# Reading an Interface Through Substitutions: A Minibinder on an AsnC-Type Protein

## The two chains and the site

The target was a bacterial HTH asnC-type domain-containing protein, a member of a family of DNA-binding transcriptional regulators. The binder was a 75-residue minibinder. All structures and outcomes described here came from computation; none was measured in a laboratory.

Target sequence: MAPSKKPKVELDRFDLAILAILQKDNTTPQRQIGEAVNLSAPAVQRRIKRMEETGVIRANVALIDPVSVNQALTILVEVEVESEQIALLDAAKAAFTAAPEVQQCYYVTGDVDFMLVVIVPTMADYEAFTRRMFFGNANIKRFRTFVTMDPVKVGLSVPI

Starting binder sequence: MKIIKGEIFVSSSLLDELKEFFELLKKSLEEEVGKKVRIDVSILDADNDEKLLVIFSLEDDPSVKFAEFKVHIKN

Modelled complex:
């Protein structure tokens, strides 16, 4: 009865079928989705809108091939910090989140603290990134750089 | 005195770009400290020249180090 803050969203079989279609081709017309999942186009639209509003669908964006836009290097970076004080970790998370070169950032368990996916045009651009993000931050102890040779499978799809 | 430590795993096809990376870093360090910086490159394993140690230090006093990188080269 009383409104509650952002409860966990329950998804039914139709919601999941819609998501599977959208994840393969987000331009699929809603009528075509409805035919595939046995729902009317308005019912599909309402479910998609709800999934967007509740955050099940996080964003509607294009996926771009980095090489086609002169972003020739994808670099995996392991980062170790000096201190794991909460305020310093939050500052690092904020800095990596704001950096346009950082496609992905994970705070991880193990021997390192963060793992980054960095996209830049050249090693000179990577140097500038490391200068700004690592050498300019006293809490960075070390970083390991893995320059990719072949992006064998790159994507953000979720198995459904 | 804090030394930033790095490790770089890179294809042999990018060695020229890696050299540029180190030269740009040298210039950046020189600008920050106001003194000349030297780069020393050595082989970490005498039987494996694909593994290098790169050290940045003051030219006038090599005991004052700023950064060190282990570099691994892969075909």
């Amino acid at each position: 009865m009383a409104p509650s803050k952002k409860p966990k969203v329950e998804l039914d079989r139709f919601d999941l079928a819609i998501l599977a279609i959208l994840q393969k081709d987000n331009t699929t017309p809603q009528r075509q989705i409805g035919e595939a999942v046995n729902l009317s186009a308005p019912a599909v639209q309402r479910r998609i809108k709800r999934m967007e509003e509740t955050g099940v669908i996080r964003a509607n964006v294009a996926l771009i091939d980095p090489v086609s836009v002169n972003q020739a290097l994808t670099i995996l970076v392991e980062v170790e910090v000096e201190s794991e004080q909460i305020a310093l970790l939050d500052a690092a998370k904020a800095a990596f989140t704001a950096a346009p070169e950082v496609q992905q950032c994970y705070y991880v368990t193990g021997d390192v603290d963060f793992m980054l996916v960095v996209i830049v045009p050249t090693m000179a651009d990577y140097e500038a990134f490391t200068r700004r993000m690592f050498f300019g931050n006293a809490n960075i102890k070390r970083f390991r750089t893995f320059v990719t040779m072949d992006p064998v499978k790159v994507g953000l799809s979720v198995p459904i | 005195m804090k030394i930033i430590k790095g490790e770089i795993f890179v294809s042999s096809s990018l060695l020229d770009e890696l050299k540029e990376f180190f030269e740009l870093l040298k210039k950046s360090l020189e600008e920050e400290v106001g003194k000349k910086v030297r780069i020393d490159v050595s082989i970490l394993d005498a039987d494996n020249d694909e593994k290098l140690l790169v050290i940045f230090s003051l030219e006038d006093d090599p005991s004052v180090k700023f950064a060190e990188f282990k570099v691994h080269i892969k075909n």

The binder used two main elements. Its first strand ran along a target strand holding Arg142 to Val147, pairing with it backbone to backbone. Its first helix lay against target helices carrying Met123, Ala124, Glu127, Arg131 and Phe135. The site was therefore mixed, with greasy patches from Phe135, Phe143, Val147 and Met149 set among charged residues. Each trial below was compared with the running best, which at first was the starting design.

## The first strand and the helix behind it

Trial 1 combined E7D, I8T and F9M on the binder's first strand with L25E on its first helix. With these four in place, the binder was predicted to underperform the running best by a wide margin. Glu7 had formed a salt bridge with the target's Arg144, Ile8 had packed on Thr145, Phe9 had lain against Arg144 and Phe146, and Leu25 had covered Phe135. The variant's placement was too uncertain for its new contacts to be read. A plausible contributor was L25E, which put a charge where a greasy side chain had met an aromatic one, but the four effects cannot be separated. The starting design remained the running best.

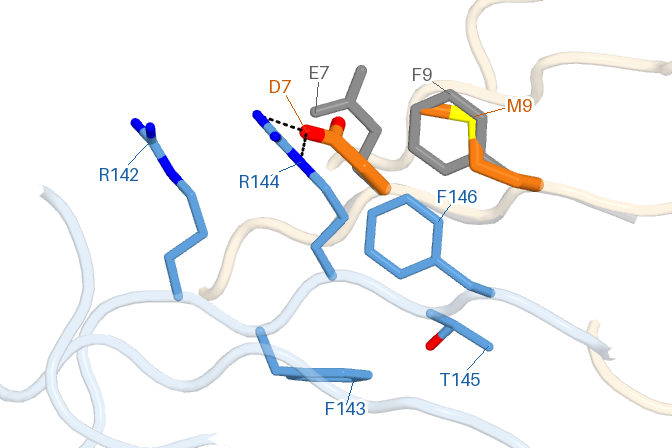
Close-up of E7D and F9M, with the old side chains in gray, the new ones in orange, and the target's Arg142, Phe143, Arg144, Thr145 and Phe146 in blue. These views use one predicted model apiece and draw its polar contacts as dashes; only those that persist from model to model count as bonds in the text.

Trial 2 combined L24W and L25V on the first helix with K74A near the end of the binder's last strand. The triple variant's affinity for the target was estimated to be far lower than that of the running best. Leu24 had packed on the target's Ala124 and Glu127, Leu25 on Phe135, and Lys74 on Met149. Again the model gave no dependable pose. Tryptophan may have been too bulky for the space leucine had filled, though the trial did not isolate it. None of the three was kept.

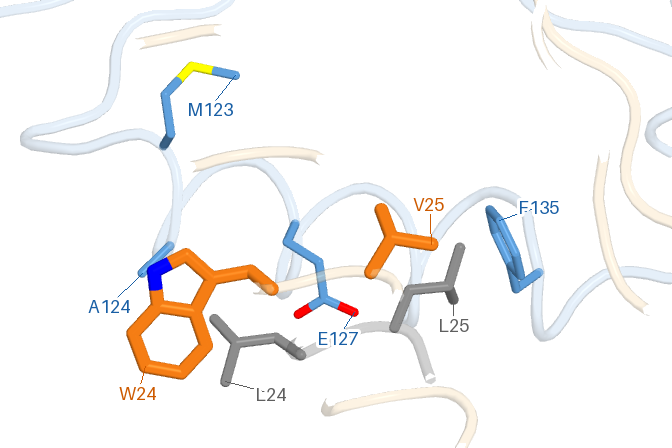
Close-up of L24W and L25V beside the target's Met123, Ala124, Glu127 and Phe135.

## The start of the helix

Trial 3 tested E17M, near the start of the first helix. For this substitution the predicted verdict was impairment. The side chain of Glu17 had hydrogen-bonded to the backbone of the target's Met123 while also packing on that residue. Methionine could pack but could not replace the hydrogen bond, which probably explains the loss, although the variant's own contacts could not be trusted. Glu17 stayed.

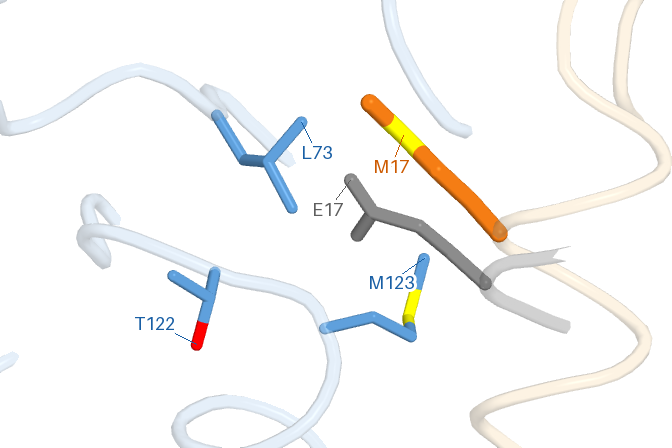
Close-up of E17M with the target's Leu73, Thr122 and Met123.

Trial 4 tested L14A, one helical turn earlier. The L14A variant was modelled as associating with the target much less readily than the running best. Leu14 had made only slight contact with the target's Leu73 and Val147, so the contacts alone do not account for so large a drop. Alanine's smaller greasy surface is a reasonable suspect, but without a reliable pose the point stayed open. Leu14 was retained.

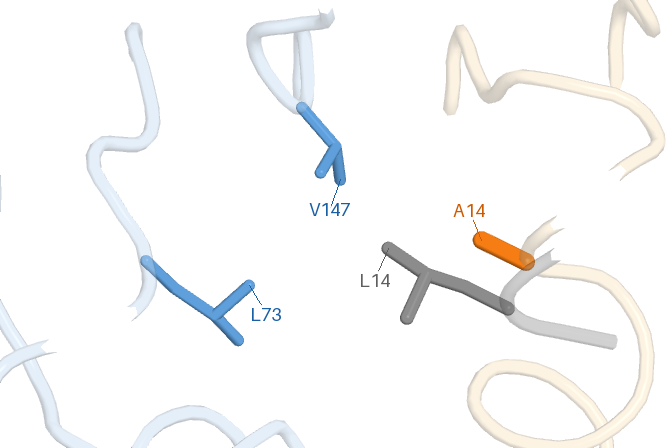
Close-up of L14A with the target's Leu73 and Val147.

## Two arginines on the target

Trial 5 returned to the first strand with E7V. Should the binder carry this substitution, its affinity for the target was expected to fall. Glu7 had paired through its backbone with the target's Phe143 and Thr145, while its side chain packed on Arg144 and formed a salt bridge with it. Valine has no charge to offer an arginine, which may be part of the reason. No trustworthy pose showed what else had changed, and Glu7 was kept.

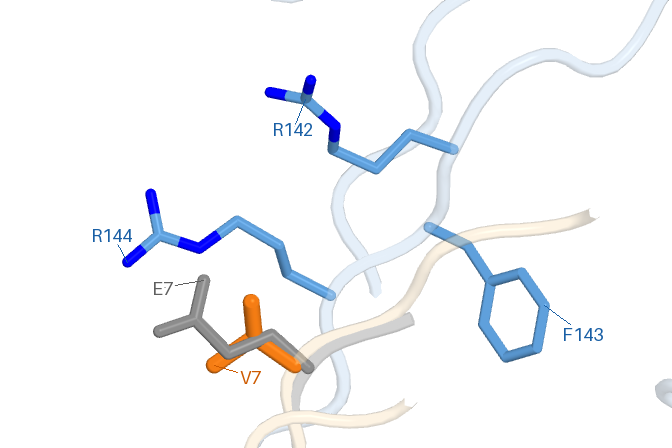
Close-up of E7V with the target's Arg142, Phe143 and Arg144.

Trial 6 tested S28D, farther along the first helix. With S28D in place, the binder was predicted to outperform the running best. Ser28 had only packed on the target's Arg131. Asp28 kept that packing and added a salt bridge, at the price of sitting near the like-charged Glu127. The gain from pairing opposite charges probably outweighed that repulsion. S28D was carried forward, and the variant became the running best.

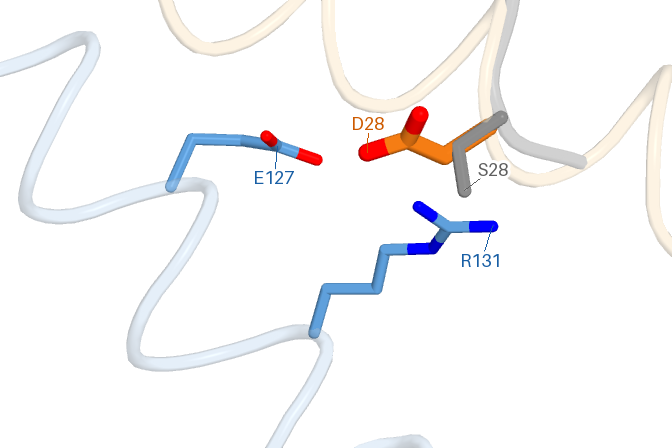
Close-up of S28D with the target's Glu127 and Arg131.

## Along the strand again

Trial 7 tested V10A on the first strand. The V10A variant's affinity for the target was estimated to be close to that of the running best. Val10 had packed on the target's Val147, and Ala10 still did. Elsewhere, Glu7 gained a salt bridge with Arg142 and Leu14 now packed on Val147, while Lys74 lost its packing on Met149. These small shifts may have offset one another. V10A was not carried forward at this point.

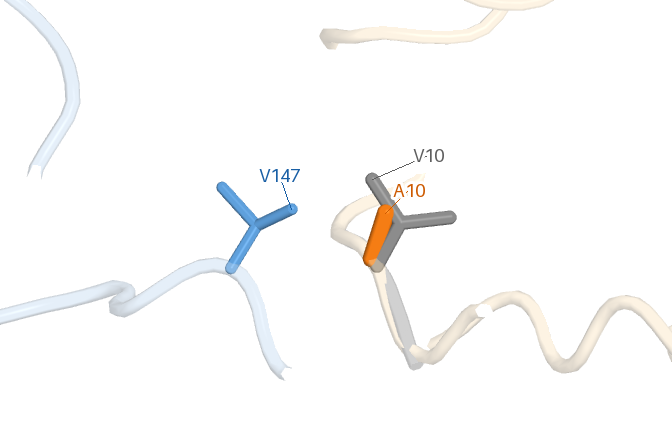
Close-up of V10A with the target's Val147.

Trial 8 tested E7A, at the position where valine had been tried. For E7A the predicted verdict was no change. Ala7 kept the backbone hydrogen bonds with the target's Phe143 and Thr145 and still packed on Arg144, but the salt bridge was gone. That bridge therefore seemed to contribute little by itself, and its loss alone is unlikely to explain the poorer forecast for valine; valine's bulkier greasy side chain may have suited the spot less well. Glu7 remained.

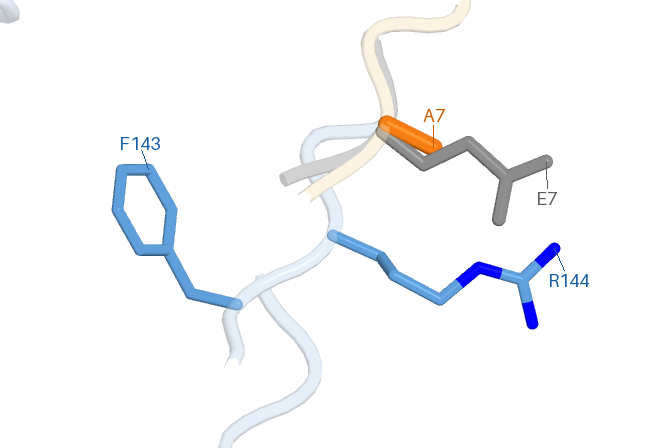
Close-up of E7A with the target's Phe143 and Arg144.

## The helix face and the Met149 end

Trial 9 tested L24I in the middle of the first helix. The L24I variant was modelled as associating with the target less readily than the running best. Leucine and isoleucine both packed on the target's Ala124 and Glu127, so the listed contacts do not explain the result. The two side chains are equally greasy but differ in shape, and a poorer fit is one possibility. Leu24 was kept.

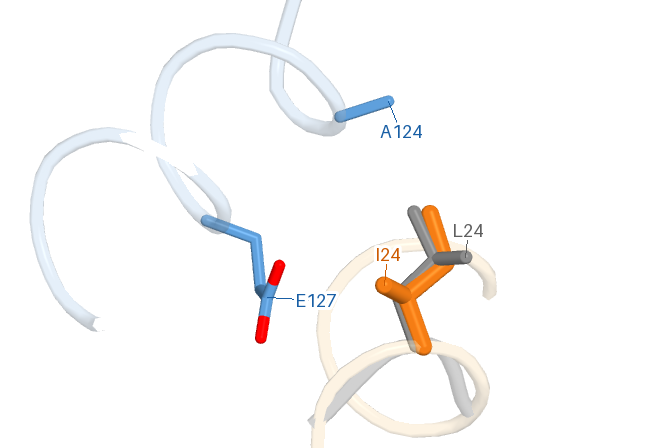
Close-up of L24I with the target's Ala124 and Glu127.

Trial 10 combined S11T at the end of the first strand, A67I on the last strand and N75H at the chain's end. Should the binder carry all three, its affinity for the target was expected to fall. Position 11 packed on the target's Met149 before and after, and position 67 likewise on Phe135. Only the slight touch of Asn75 on Met149 disappeared. That seems a thin basis for the decline, and the trial does not show which substitution was responsible. None was adopted.

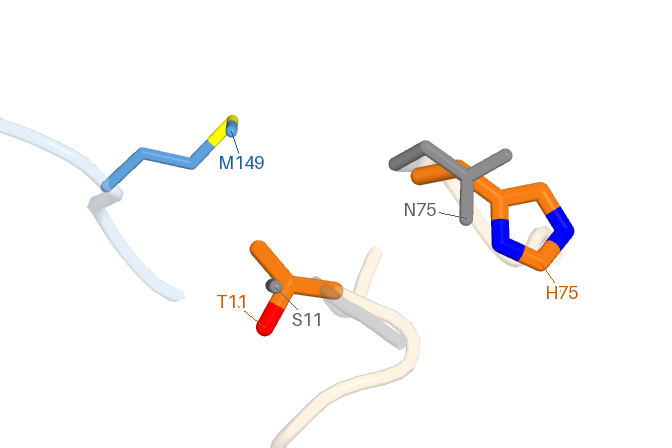
Close-up of S11T and N75H with the target's Met149.

Trial 11 tested S11D alone. With S11D in place, the binder was predicted to match the running best. Asp11 packed on the target's Met149 as Ser11 had. Met149 is uncharged, so the new negative charge found no partner there, which fits the flat result. Ser11 stayed.

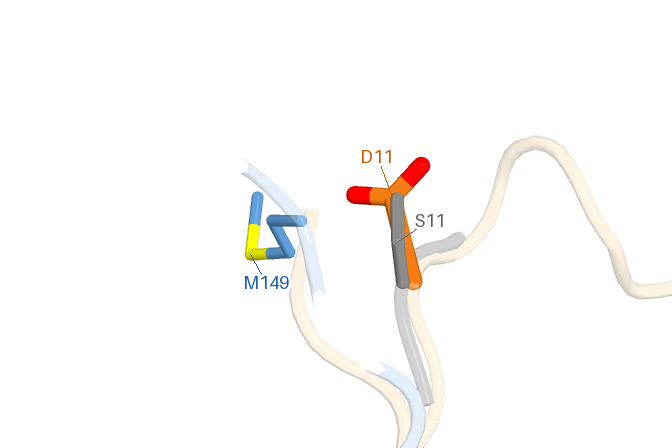
Close-up of S11D with the target's Met149.

## Met123 and Arg131 revisited

Trial 12 tested E17Q, where methionine had been tried earlier. The E17Q variant's affinity for the target was estimated to be higher than that of the running best. The side chain of Gln17 kept the hydrogen bond to the backbone of the target's Met123 and packed on Thr122 as well as Met123. Leu14 also came to pack on Leu73. A neutral side chain that can still hydrogen-bond appears to suit this spot, a reading that also fits methionine's poor showing. E17Q was carried forward, joining S28D in the new running best.

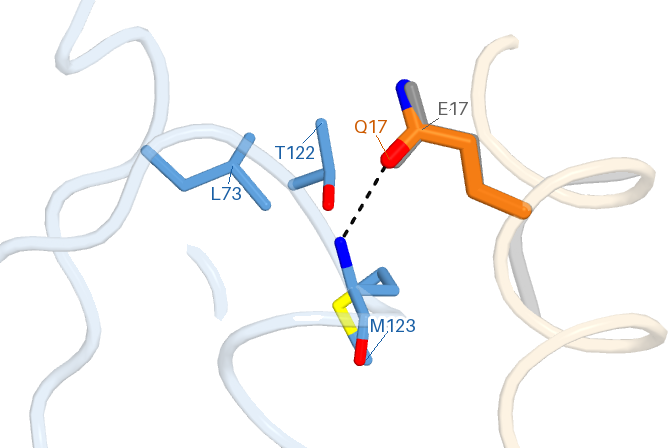
Close-up of E17Q with the target's Leu73, Thr122 and Met123.

Trial 13 tested D28N, altering the aspartate gained earlier. For D28N the predicted verdict was impairment. Asn28 still packed on the target's Arg131 and gained a hydrogen bond to Glu127, but it lost the salt bridge with Arg131. Ala67 also stopped packing on Phe135. The full negative charge facing the arginine was probably worth more than relief from the nearby glutamate. Asp28 was retained.

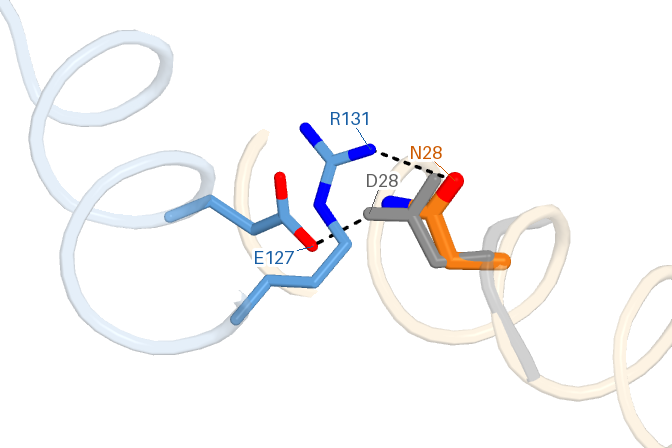
Close-up of D28N with the target's Glu127 and Arg131.

## Strand and helix together

Trial 14 combined I3F, K5E and V10A, at the beginning and along the first strand, with F21Y on the first helix. The quadruple variant was modelled as associating with the target more readily than the running best. Position 3 touched the target's Lys141 only lightly throughout. Position 5 kept its backbone pairing with Lys141 and Phe143, and Glu5 added packing and a salt bridge with Arg142. Ala10 still packed on Val147. Tyr21 kept Phe21's packing on Met123, Tyr126 and Glu127 and added a hydrogen bond to Thr130. Lys2 also gained a salt bridge with Glu82, and Leu14 packed on Val147. The new polar and charged pairings plausibly helped, but their shares cannot be divided; V10A alone had earlier looked neutral. All four were carried forward in the new running best.

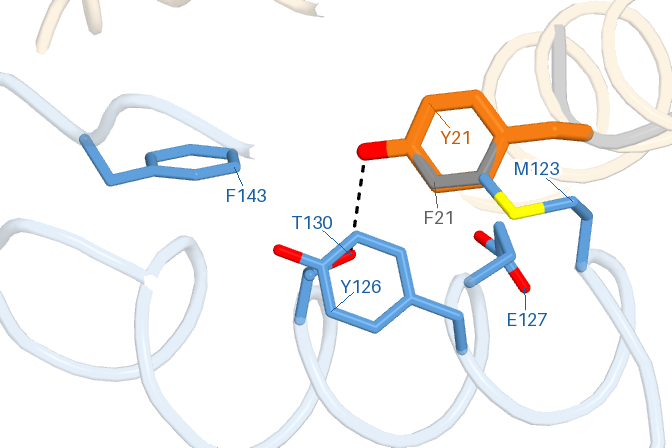
Close-up of F21Y with the target's Met123, Tyr126, Glu127, Thr130 and Phe143.

Trial 15 combined M1L at the chain's start with D16G and L18I near the beginning of the first helix. Should the binder carry all three, its affinity for the target was expected to rise. The contacts offer no explanation. Met1 had grazed the target's Phe135 and Leu1 made no steady contact, position 16 touched nothing before or after, and position 18 only brushed Met123 in both versions. Any benefit may have arisen within the binder itself, but that is conjecture. All three were carried forward, and the variant became the running best.

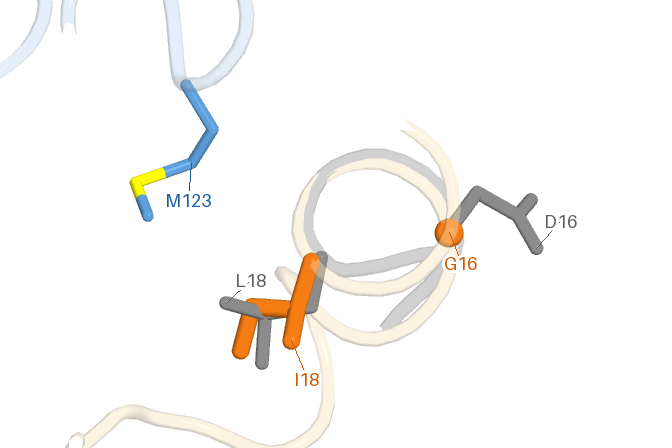
Close-up of L18I and D16G with the target's Met123.

## Val147, Thr148 and Met149

Trial 16 combined I8V and S11N on the first strand with L14Y on the first helix. With the three in place, the binder was predicted to match the running best. Val8 touched the target's Thr145 more lightly than Ile8 had, and Asn11 still packed on Met149. Tyr14 kept the packing on Leu73 and Val147 and added a hydrogen bond to the backbone of Thr148, yet Gln17 lost its own to the backbone of Met123. One polar contact gained against one lost may explain the balance. The substitutions were not adopted.

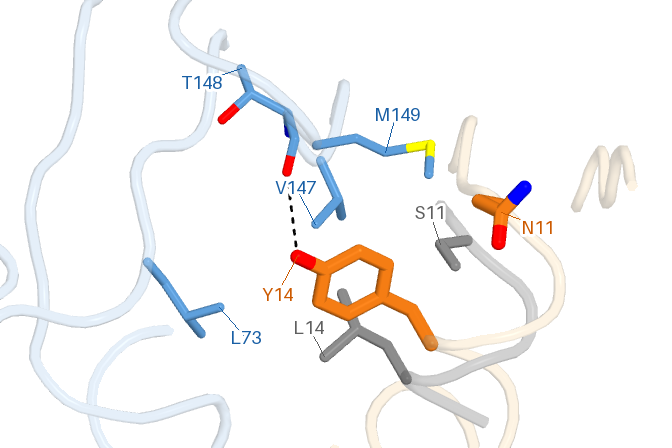
Close-up of L14Y and S11N with the target's Leu73, Val147, Thr148 and Met149.

## The overall best design

The overall best was the variant from trial 15, carrying M1L, I3F, K5E, V10A, D16G, E17Q, L18I, F21Y and S28D. It was predicted to bind far better than the starting design, with a confidently modelled interface.

Final binder sequence: LKFIEGEIFASSSLLGQIKEYFELLKKDLEEEVGKKVRIDVSILDADNDEKLLVIFSLEDDPSVKFAEFKVHIKN

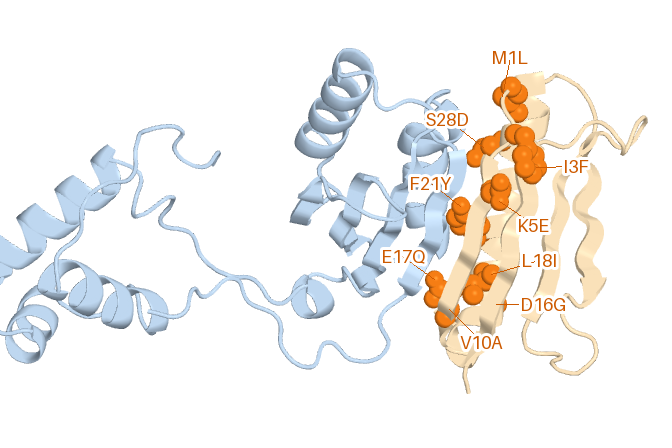
The whole final complex, with the target in pale blue, the binder in pale orange, and the side chains that differ from the start shown as orange spheres.

## What this target wants from a binder

The predictions favor a first strand that pairs by backbone with the target's strand around Phe143 and Thr145, and a first helix that covers Met123 to Phe135.

Charge matters most clearly at position 28, where aspartate facing Arg131 was favored over both serine and asparagine. Glutamate at position 5, facing Arg142, is promising but was tested only in company. At position 7, glutamate and alanine were forecast to be nearly equal, while valine is best avoided.

At position 17, the predictions favor glutamine, which is neutral and able to hydrogen-bond to the backbone of Met123; glutamate came next, and methionine fared worse than glutamate. Tyrosine at position 21 may help by reaching Thr130, though it too arrived with other substitutions.

The greasy contacts call for restraint. Leucine is favored at position 24 over isoleucine, and at position 14 over alanine, while tyrosine at 14 looked tolerable in combination. Leucine at 25, against Phe135, is the cautious choice, since both sets that replaced it fared badly, though neither isolated it. Position 10 accepts valine or alanine against Val147, and position 11, beside Met149, appears tolerant of serine or aspartate.